Fitting a minibinder to a rhodanese domain

A surface that mixes arginines with methionines, alanines and glycines poses an awkward chemical problem. The charged groups need water or polar partners, while the nonpolar patches between them gain from being covered. This site belongs to a rhodanese domain-containing protein from Lachnoclostridium sp. An14, and the binder is an 83-residue miniprotein. Nothing here has been tested at the bench, and all structures and binding effects are a model's predictions.

Target sequence: MITGDLLDRWLDQGVPLLLADLRSREEYESGHLRGAVNVPFEELFGAAGEWRDGAELSDGLRELSGALRSLPPGAPLVFYCGRGAKSMRACGRLCRLGWPVADLAGGLLYYRGKYL

Starting binder: MTRREMFEKIAEDYVKDFKAIEVDVKSDPNKPIRIIKGKDEETGLYDAFVLILNSNGDMYYEYYEDATEEQLKEAIKKAKKLQ

Here is the predicted structure of the unmutated complex.
Amino acid sequence: MITGDLLDRWLDQGVPLLLADLRSREEYESGHLRGAVNVPFEELFGAAGEWRDGAELSDGLRELSGALRSLPPGAPLVFYCGRGAKSMRACGRLCRLGWPVADLAGGLLYYRGKYL
Amino acid sequence: MTRREMFEKIAEDYVKDFKAIEVDVKSDPNKPIRIIKGKDEETGLYDAFVLILNSNGDMYYEYYEDATEEQLKEAIKKAKKLQ
Repeated sequence: MITGDLLDRWLDQGVPLLLADLRSREEYESGHLRGAVNVPFEELFGAAGEWRDGAELSDGLRELSGALRSLPPGAPLVFYCGRGAKSMRACGRLCRLGWPVADLAGGLLYYRGKYL
Repeated sequence: MTRREMFEKIAEDYVKDFKAIEVDVKSDPNKPIRIIKGKDEETGLYDAFVLILNSNGDMYYEYYEDATEEQLKEAIKKAKKLQ
């Protein structure tokens, strides 16, 4: 997990990364971190997060995988949500599968940086 | 909000959102470890996060899926070494 200060440093320095907002489309359209794509948590993992390792990749996971391939090797996929719980769960699952993932600690609720 | 306060709030939010049980692990009072675990009643196995806040204020975790109690005990031992 990363803090808002570290995320701001990466964005300030132009570090190649993919920033993914796990909130609903309505929440995303009401305001989101600059440069984030919206991939709601349930589109990745189902409404109850029921997706498990060994299942076929969801359309959302395939999209994120494809976007990562267009970035330099080792570029992080950074998840965030409103409070950080969904992004931590997403990050924990994909880390086990070898994805280069990080999550914003505390989500947007605790973010005080300049990219919102 | 301090990083300690953020660490504890994240643990609380996860417990509420996933109906998990938080277990506080006493190792060093200035370097807390939290285990957030939920048990699958059908299998008796756990999904768990071991959260660590180190003395530098860095927050990190390890995720365990379908873990036994013995695997969680081993995860705690590993977490104490990382502090």

The binder presents its first helix and a sheet to the target. Every mutation is in the binder, and each mutant is compared with the parent, the best design so far.

Changing aspartate 17 to glutamate and glutamate 65 to leucine is expected to give a weaker binder. In the parent, helical Asp17 touches the target's Ala85, while Glu65, on the third strand, forms salt bridges with the target's Arg52 and Arg96. Leucine cannot make those bridges, but the mutant has no reliable placement, so the cause stays uncertain.

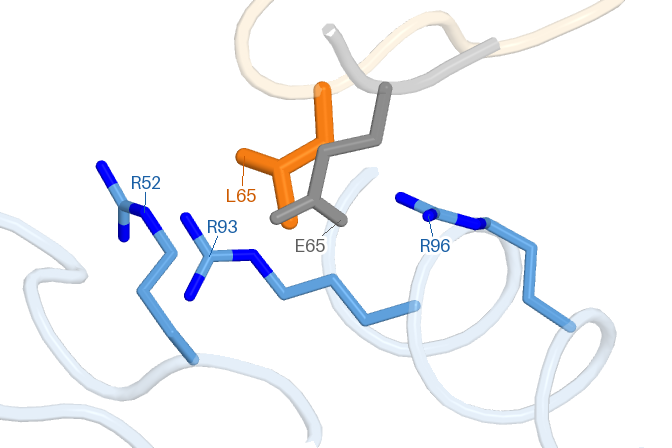
Glutamate 65 to leucine near target Arg52, Arg93 and Arg96, with the old side chain gray, the new one orange and target residues blue. Dashes in these pictures mark polar contacts in a single prediction; the discussion ignores those that don't recur across predictions.

Isoleucine 10 to valine leaves predicted binding about the same. The shorter side chain, in the first helix, trades the target's Ala105 and Gly106 for its Met88, perhaps an even exchange. The parent keeps isoleucine.

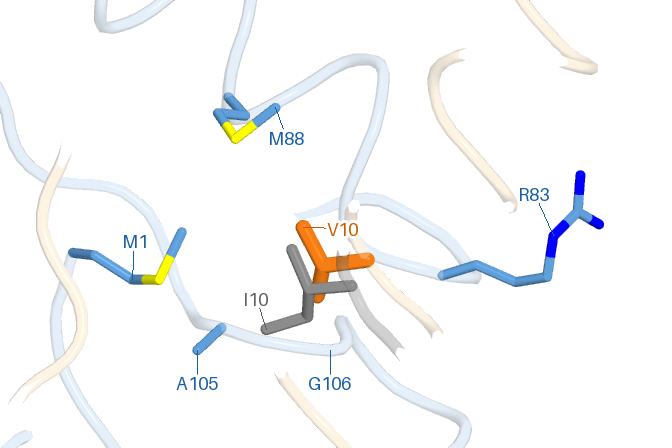
Isoleucine 10 to valine, with target Met1, Met88, Ala105 and Gly106.

With leucine 51 to phenylalanine and tyrosine 61 to phenylalanine, a weaker binder is expected. Both original strand residues lie against the target's Met88, and Tyr61 also hydrogen bonds to that residue's backbone and to the target's Asp103. Losing the hydroxyl or crowding Met88 could be costly, though the model cannot settle on a bound arrangement.

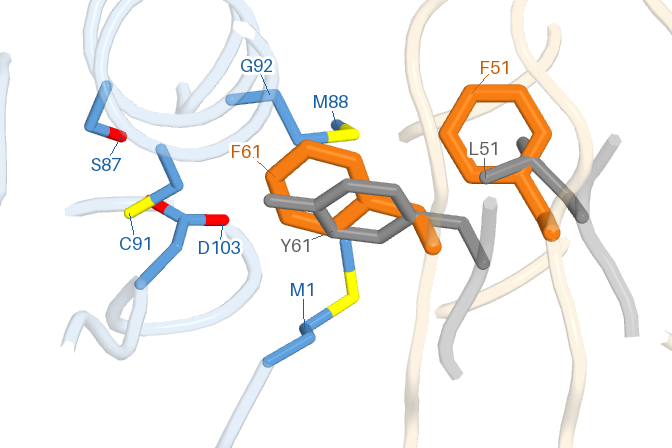
Tyrosine 61 and leucine 51, each to phenylalanine, around target Met88 and Asp103.

Methionine 6 to leucine plus methionine 59 to leucine is predicted to bind much like the parent. Leu6 sits more firmly against the target's Ala105 and Tyr110, and Leu59 preserves the third strand's contact with the target's Met1. These conservative swaps are not carried forward here.

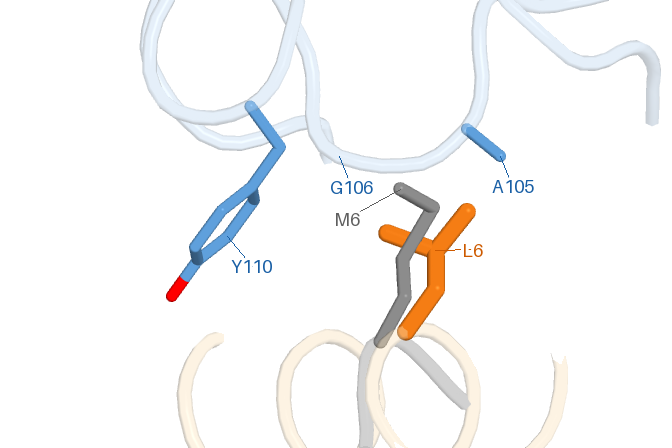
Methionine 6 to leucine beside target Ala105, Gly106 and Tyr110.

The mutant combining phenylalanine 18 to tyrosine and tyrosine 61 to lysine is expected to be a much weaker binder. Phe18 rests on the target's Arg89, and Tyr61 covers the target's Met1 and Met88. Lysine would bring charge into that nonpolar patch, a plausible liability, but the mutant's position is too uncertain to separate the two effects.

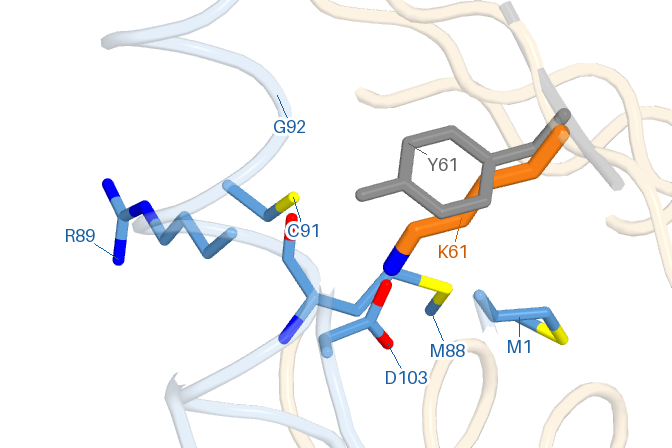
Tyrosine 61 to lysine, laid onto the parent's pose, near target Met1, Met88 and Asp103.

Phenylalanine 18 to methionine, together with glycine 38 to isoleucine, is expected to make a much stronger binder. Where the ring reached the target's Arg89, flexible Met18 also reaches its Ala85 and Met88, and the binder's Tyr14 gains a hydrogen bond to the backbone of target Gly106. Ile38 makes no lasting target contact but may steady the first strand, since isoleucine favors sheets far more than glycine does. Either could be responsible, and both enter the parent.

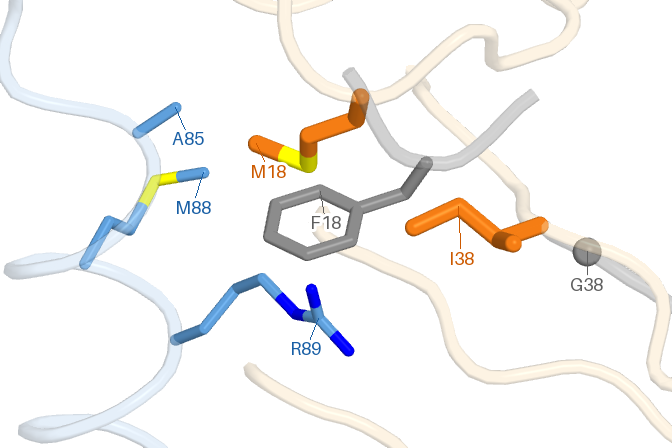
Phenylalanine 18 to methionine and glycine 38 to isoleucine, with target Ala85, Met88 and Arg89.

Aspartate 13 to asparagine yields what is expected to be a stronger binder. Asp13 had a salt bridge to the target's Arg83 and a hydrogen bond to its Tyr110, whereas Asn13 simply leans against Arg83. Those losses do not explain the gain, though the helix may seat better, with Asp17 now touching the target's Ala85 and Met18 its Lys86. Asn13 is kept.

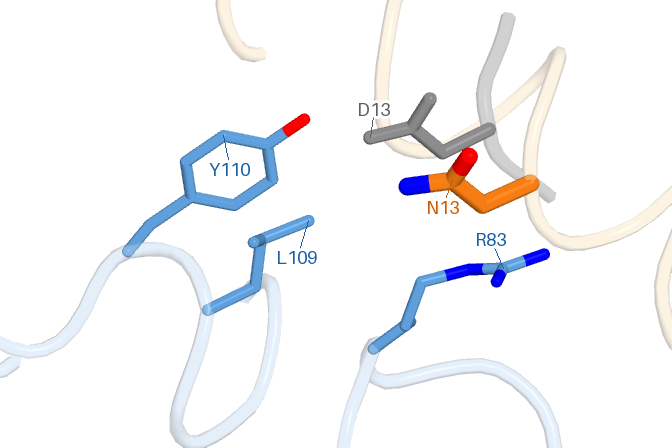
Aspartate 13 to asparagine beside target Arg83, Leu109 and Tyr110.

Pairing methionine 59 to leucine with aspartate 66 to glycine sharply weakens predicted binding. The mutant cannot be placed with confidence. Leu59 was tolerated earlier, so suspicion falls on Gly66, which removes a salt bridge to the target's Arg52 and may loosen the third strand.

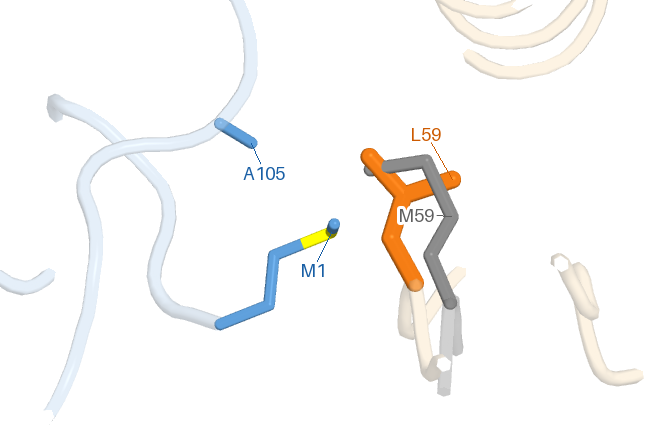
Methionine 59 to leucine near target Met1 and Ala105.

Methionine 18 to tyrosine with tyrosine 63 to phenylalanine is expected to be a far weaker binder. Tyr18 keeps the target's Ala85 and Lys86 but loses its Arg89. On the third strand, Phe63 keeps the target's Gly92 and Arg93 but loses its Arg96. A rigid ring may fit poorly at 18, or the hydroxyl may matter at 63.

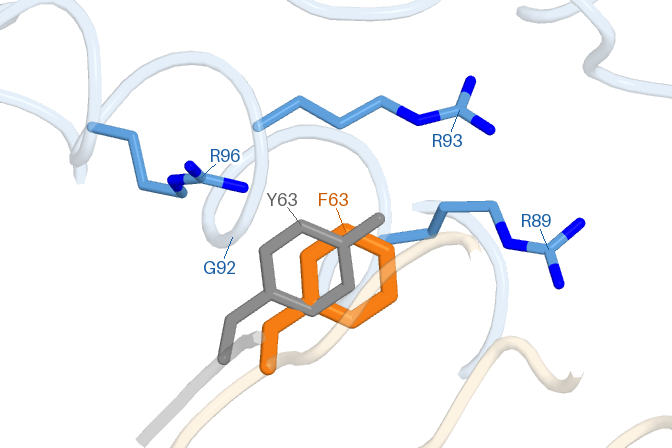
Tyrosine 63 to phenylalanine, with target Arg89, Gly92, Arg93 and Arg96.

On its own, methionine 59 to glycine is expected to produce a much weaker binder. No dependable complex emerges. Glycine leaves no side chain to meet the target's Met1 and is a poor strand former, so both the contact and the sheet may suffer.

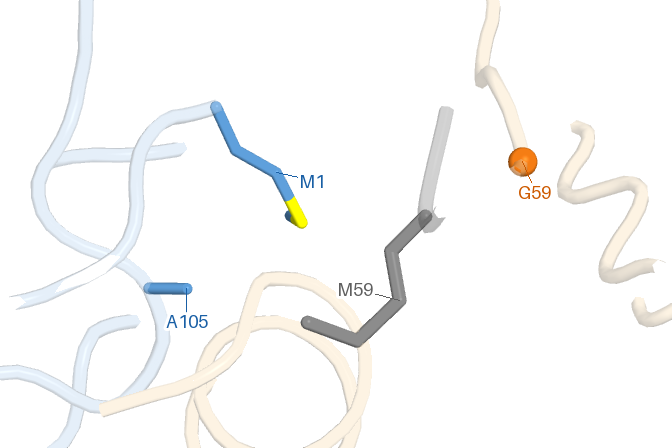
Methionine 59 to glycine, laid onto the parent's pose, near target Met1 and Ala105.

Methionine 6 to leucine and methionine 59 to leucine return on the current parent, where the expectation is a stronger binder. Leu59 still meets the target's Met1, while Leu6 only grazes its Ala105 and Tyr110, so the contacts offer little explanation. Both leucines are adopted. A pair that made no predicted difference in one background can help in another.

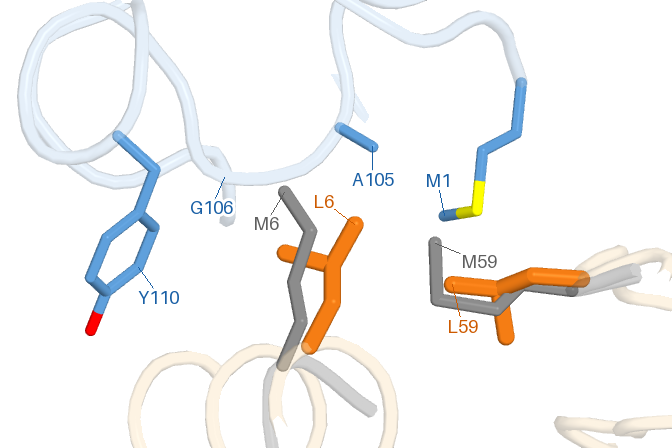
Methionines 6 and 59 to leucine, with target Met1, Ala105, Gly106 and Tyr110.

A much weaker binder is expected from tyrosine 14 to phenylalanine with tyrosine 63 to valine. The parent's Tyr14 covers the target's Ala85 and Met88, and Tyr63 spans its Gly92, Arg93 and Arg96. Valine is probably too short for that span, although the mutant's placement is unreliable and Tyr14's hydroxyl is gone too.

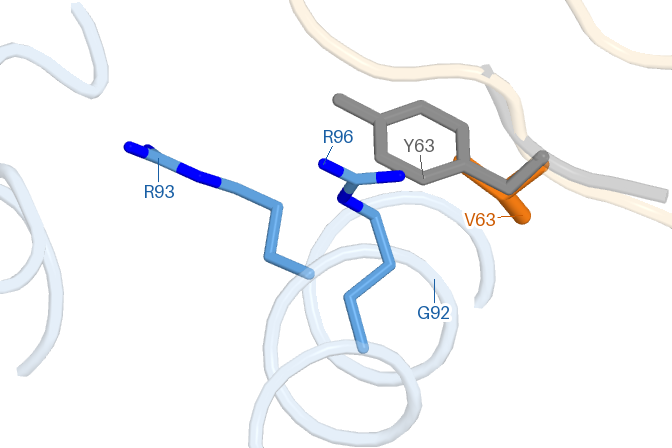
Tyrosine 63 to valine, laid onto the parent's pose, by target Gly92, Arg93 and Arg96.

Glutamate 8 to aspartate and aspartate 17 to glutamate together make for an expected weaker binder. Position 8 has no steady target contact either way, though aspartate is less suited to a helix. Glu17 still touches the target's Arg83 and Ala85 but loses Asp17's salt bridge to Arg83, suggesting that reach matters as well as charge.

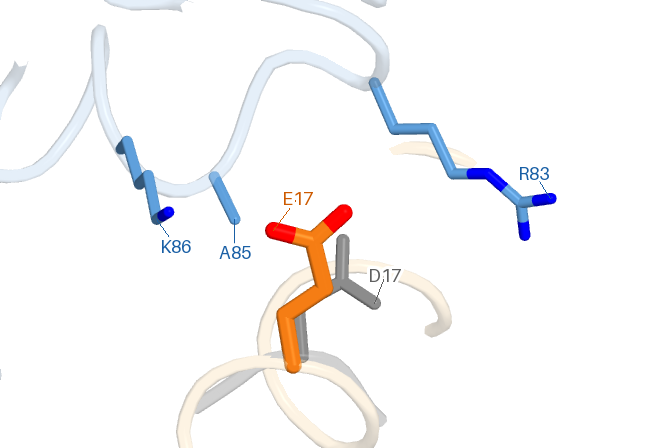
Aspartate 17 to glutamate beside target Arg83, Ala85 and Lys86.

Methionine 1 to leucine with phenylalanine 49 to methionine is expected to bind about as well as the parent. The binder's first residue stays against the target's Tyr110. On the second strand, Met49 retains the target's Met88 but gives up its Arg89 and Gly92. A new salt bridge from the binder's Asp40 to the target's Arg52 may help compensate. Neither mutation is kept.

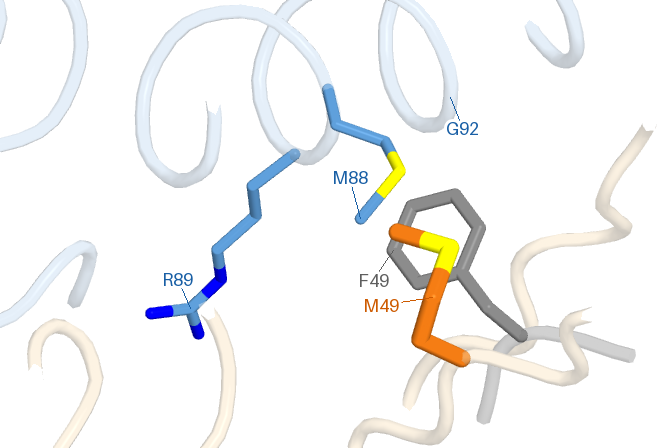
Phenylalanine 49 to methionine, with target Met88, Arg89 and Gly92.

The mutant with isoleucine 38 to asparagine and tyrosine 63 to glutamine is expected to be a weaker binder. Gln63 hydrogen bonds to the target's Arg96 and the backbone of its Arg93, but these bonds may not repay the loss of a broad ring. Asn38 loses a faint contact with the target's Arg89 and may support the strand less well. The binder's Asp47 also loses its salt bridge to Arg89.

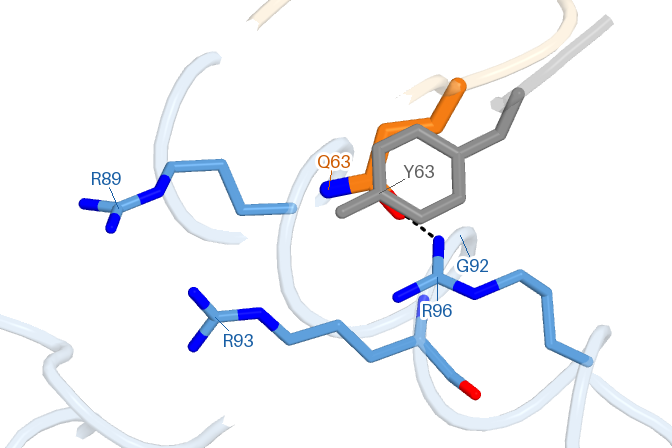
Tyrosine 63 to glutamine among target Arg89, Gly92, Arg93 and Arg96.

Isoleucine 10 to tyrosine plus aspartate 47 to tyrosine is predicted to bind far more weakly. Ile10 nestles among the target's Met1, Met88 and Ala105, whereas Tyr10 reaches only Met1. Tyr47, on the second strand, touches the target's Arg89 but cannot replace the salt bridge. Met18 also loses the target's Lys86 and Arg89, hinting that the added bulk displaces the helix.

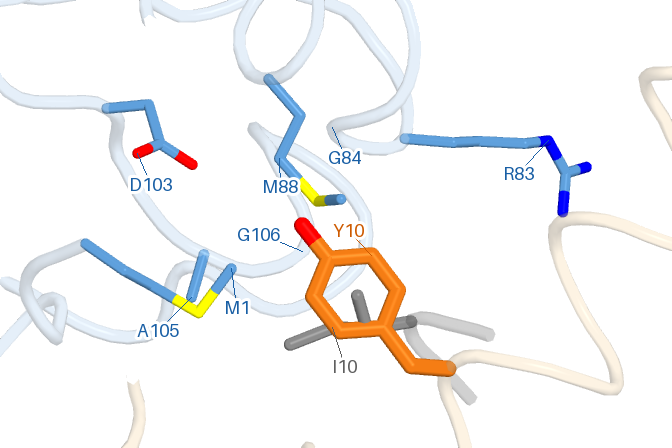
Isoleucine 10 to tyrosine, with target Met1, Met88 and Ala105.

After tyrosine 14 to methionine and lysine 16 to tryptophan, the design is expected to be a weaker binder. Met14 meets the target's Ala85 and Met88 just as tyrosine did, and Trp16, like lysine, merely brushes its Arg83. The contacts say little, though methionine may cover the patch less fully than a ring.

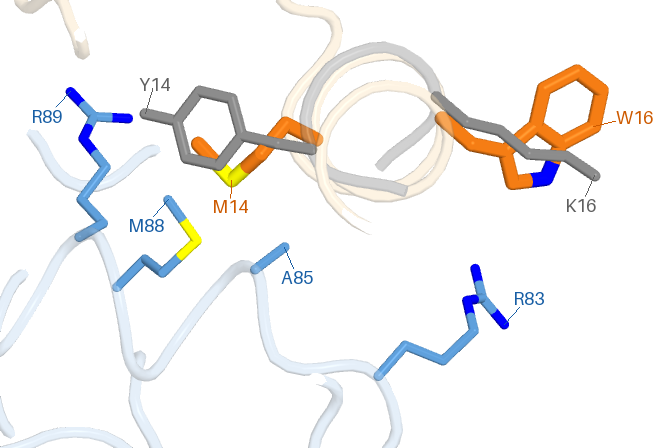
Tyrosine 14 to methionine and lysine 16 to tryptophan, with target Arg83, Ala85, Met88 and Arg89.

Tyrosine 14 to phenylalanine with tyrosine 61 to arginine is expected to give a much weaker binder. Phe14 keeps the target's Ala85 and Met88. Arg61 turns the hydrogen bond with the target's Asp103 into a salt bridge, but sits against its Met1, Met88 and Cys91. Burying charge there may cost more than the bridge returns, although the missing hydroxyl at 14 could also contribute.

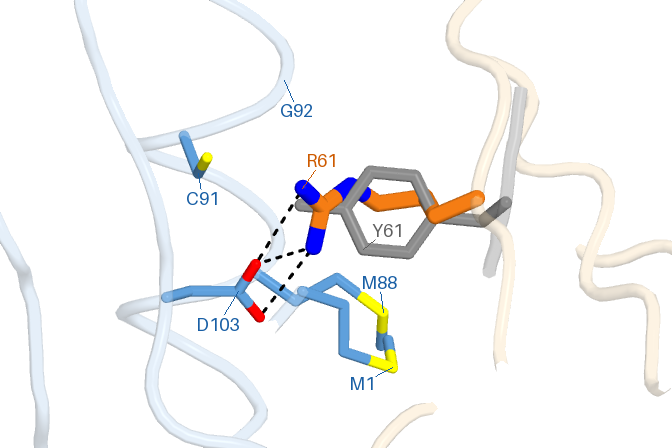
Tyrosine 61 to arginine among target Met1, Met88, Cys91 and Asp103.

Aspartate 47 to glutamate and glutamate 65 to leucine are together expected to make a stronger binder. Asp47 bridged to the target's Arg89, and the longer Glu47 reaches its Arg93 as well. Leu65 gives up its own bridge to Arg93 and lies against the target's Trp51, Arg52 and Arg96, whose ring and aliphatic stems offer nonpolar surface. The mutations may be complementary, with one taking over the charge pairing that the other drops. Both are kept, and the earlier setback with Leu65 may have reflected its partner, Glu17, or that different parent.

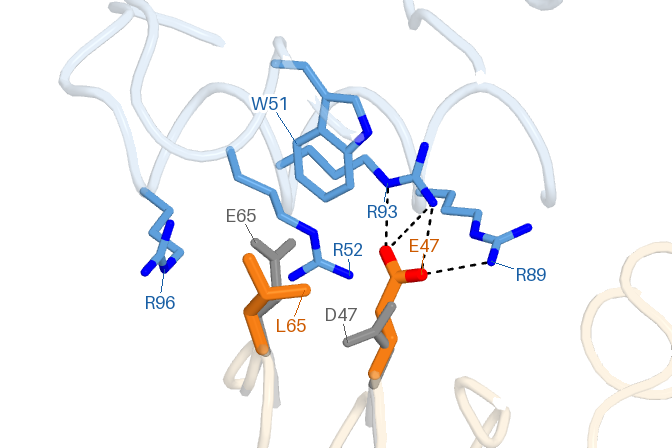
Glutamate 65 to leucine and aspartate 47 to glutamate, with target Trp51, Arg52, Arg89, Arg93 and Arg96.

This mutant is the best design overall, with a confidently modelled interface, and is expected to be a much stronger binder than the start. It carries Leu6, Asn13, Met18, Ile38, Glu47, Leu59 and Leu65.

Final binder: MTRRELFEKIAENYVKDMKAIEVDVKSDPNKPIRIIKIKDEETGLYEAFVLILNSNGDLYYEYYLDATEEQLKEAIKKAKKLQ

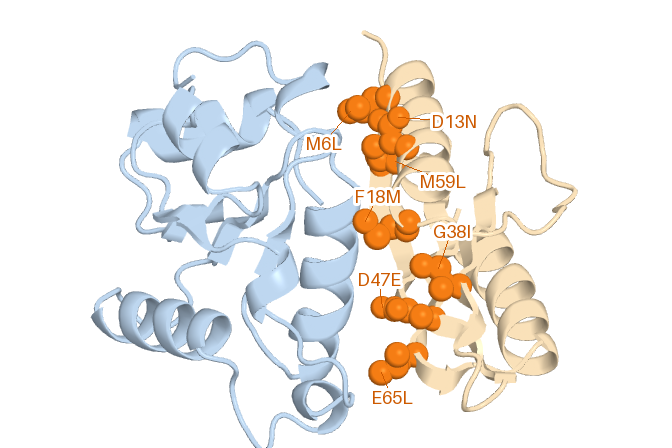
The final complex, with the target pale blue, the binder pale orange and side chains that differ from the start as orange spheres.

The predictions favor nonpolar cover for the target's Met1, Ala85, Met88 and Ala105, supplied by compact aliphatic residues at binder positions 6, 10, 51 and 59, flexible methionine at 18, and phenylalanine or methionine at 49. They favor tyrosine at 14, 61 and 63, with Tyr61 hydrogen bonding to the target's Asp103, though each was only replaced alongside another mutation. Isoleucine at 38 may support the sheet.

Around the target's arginines, the modelled preference is for selectively placed acids: binder Asp17 for Arg83, Glu47 for Arg89 and Arg93, and Asp40 and Asp66 for Arg52. Neutral asparagine suits position 13, and leucine suits 65 when paired with Glu47. The predictions argue against glycine in the third strand and, less directly, against positive charge at 61 and tyrosine at 10, 18 or 47.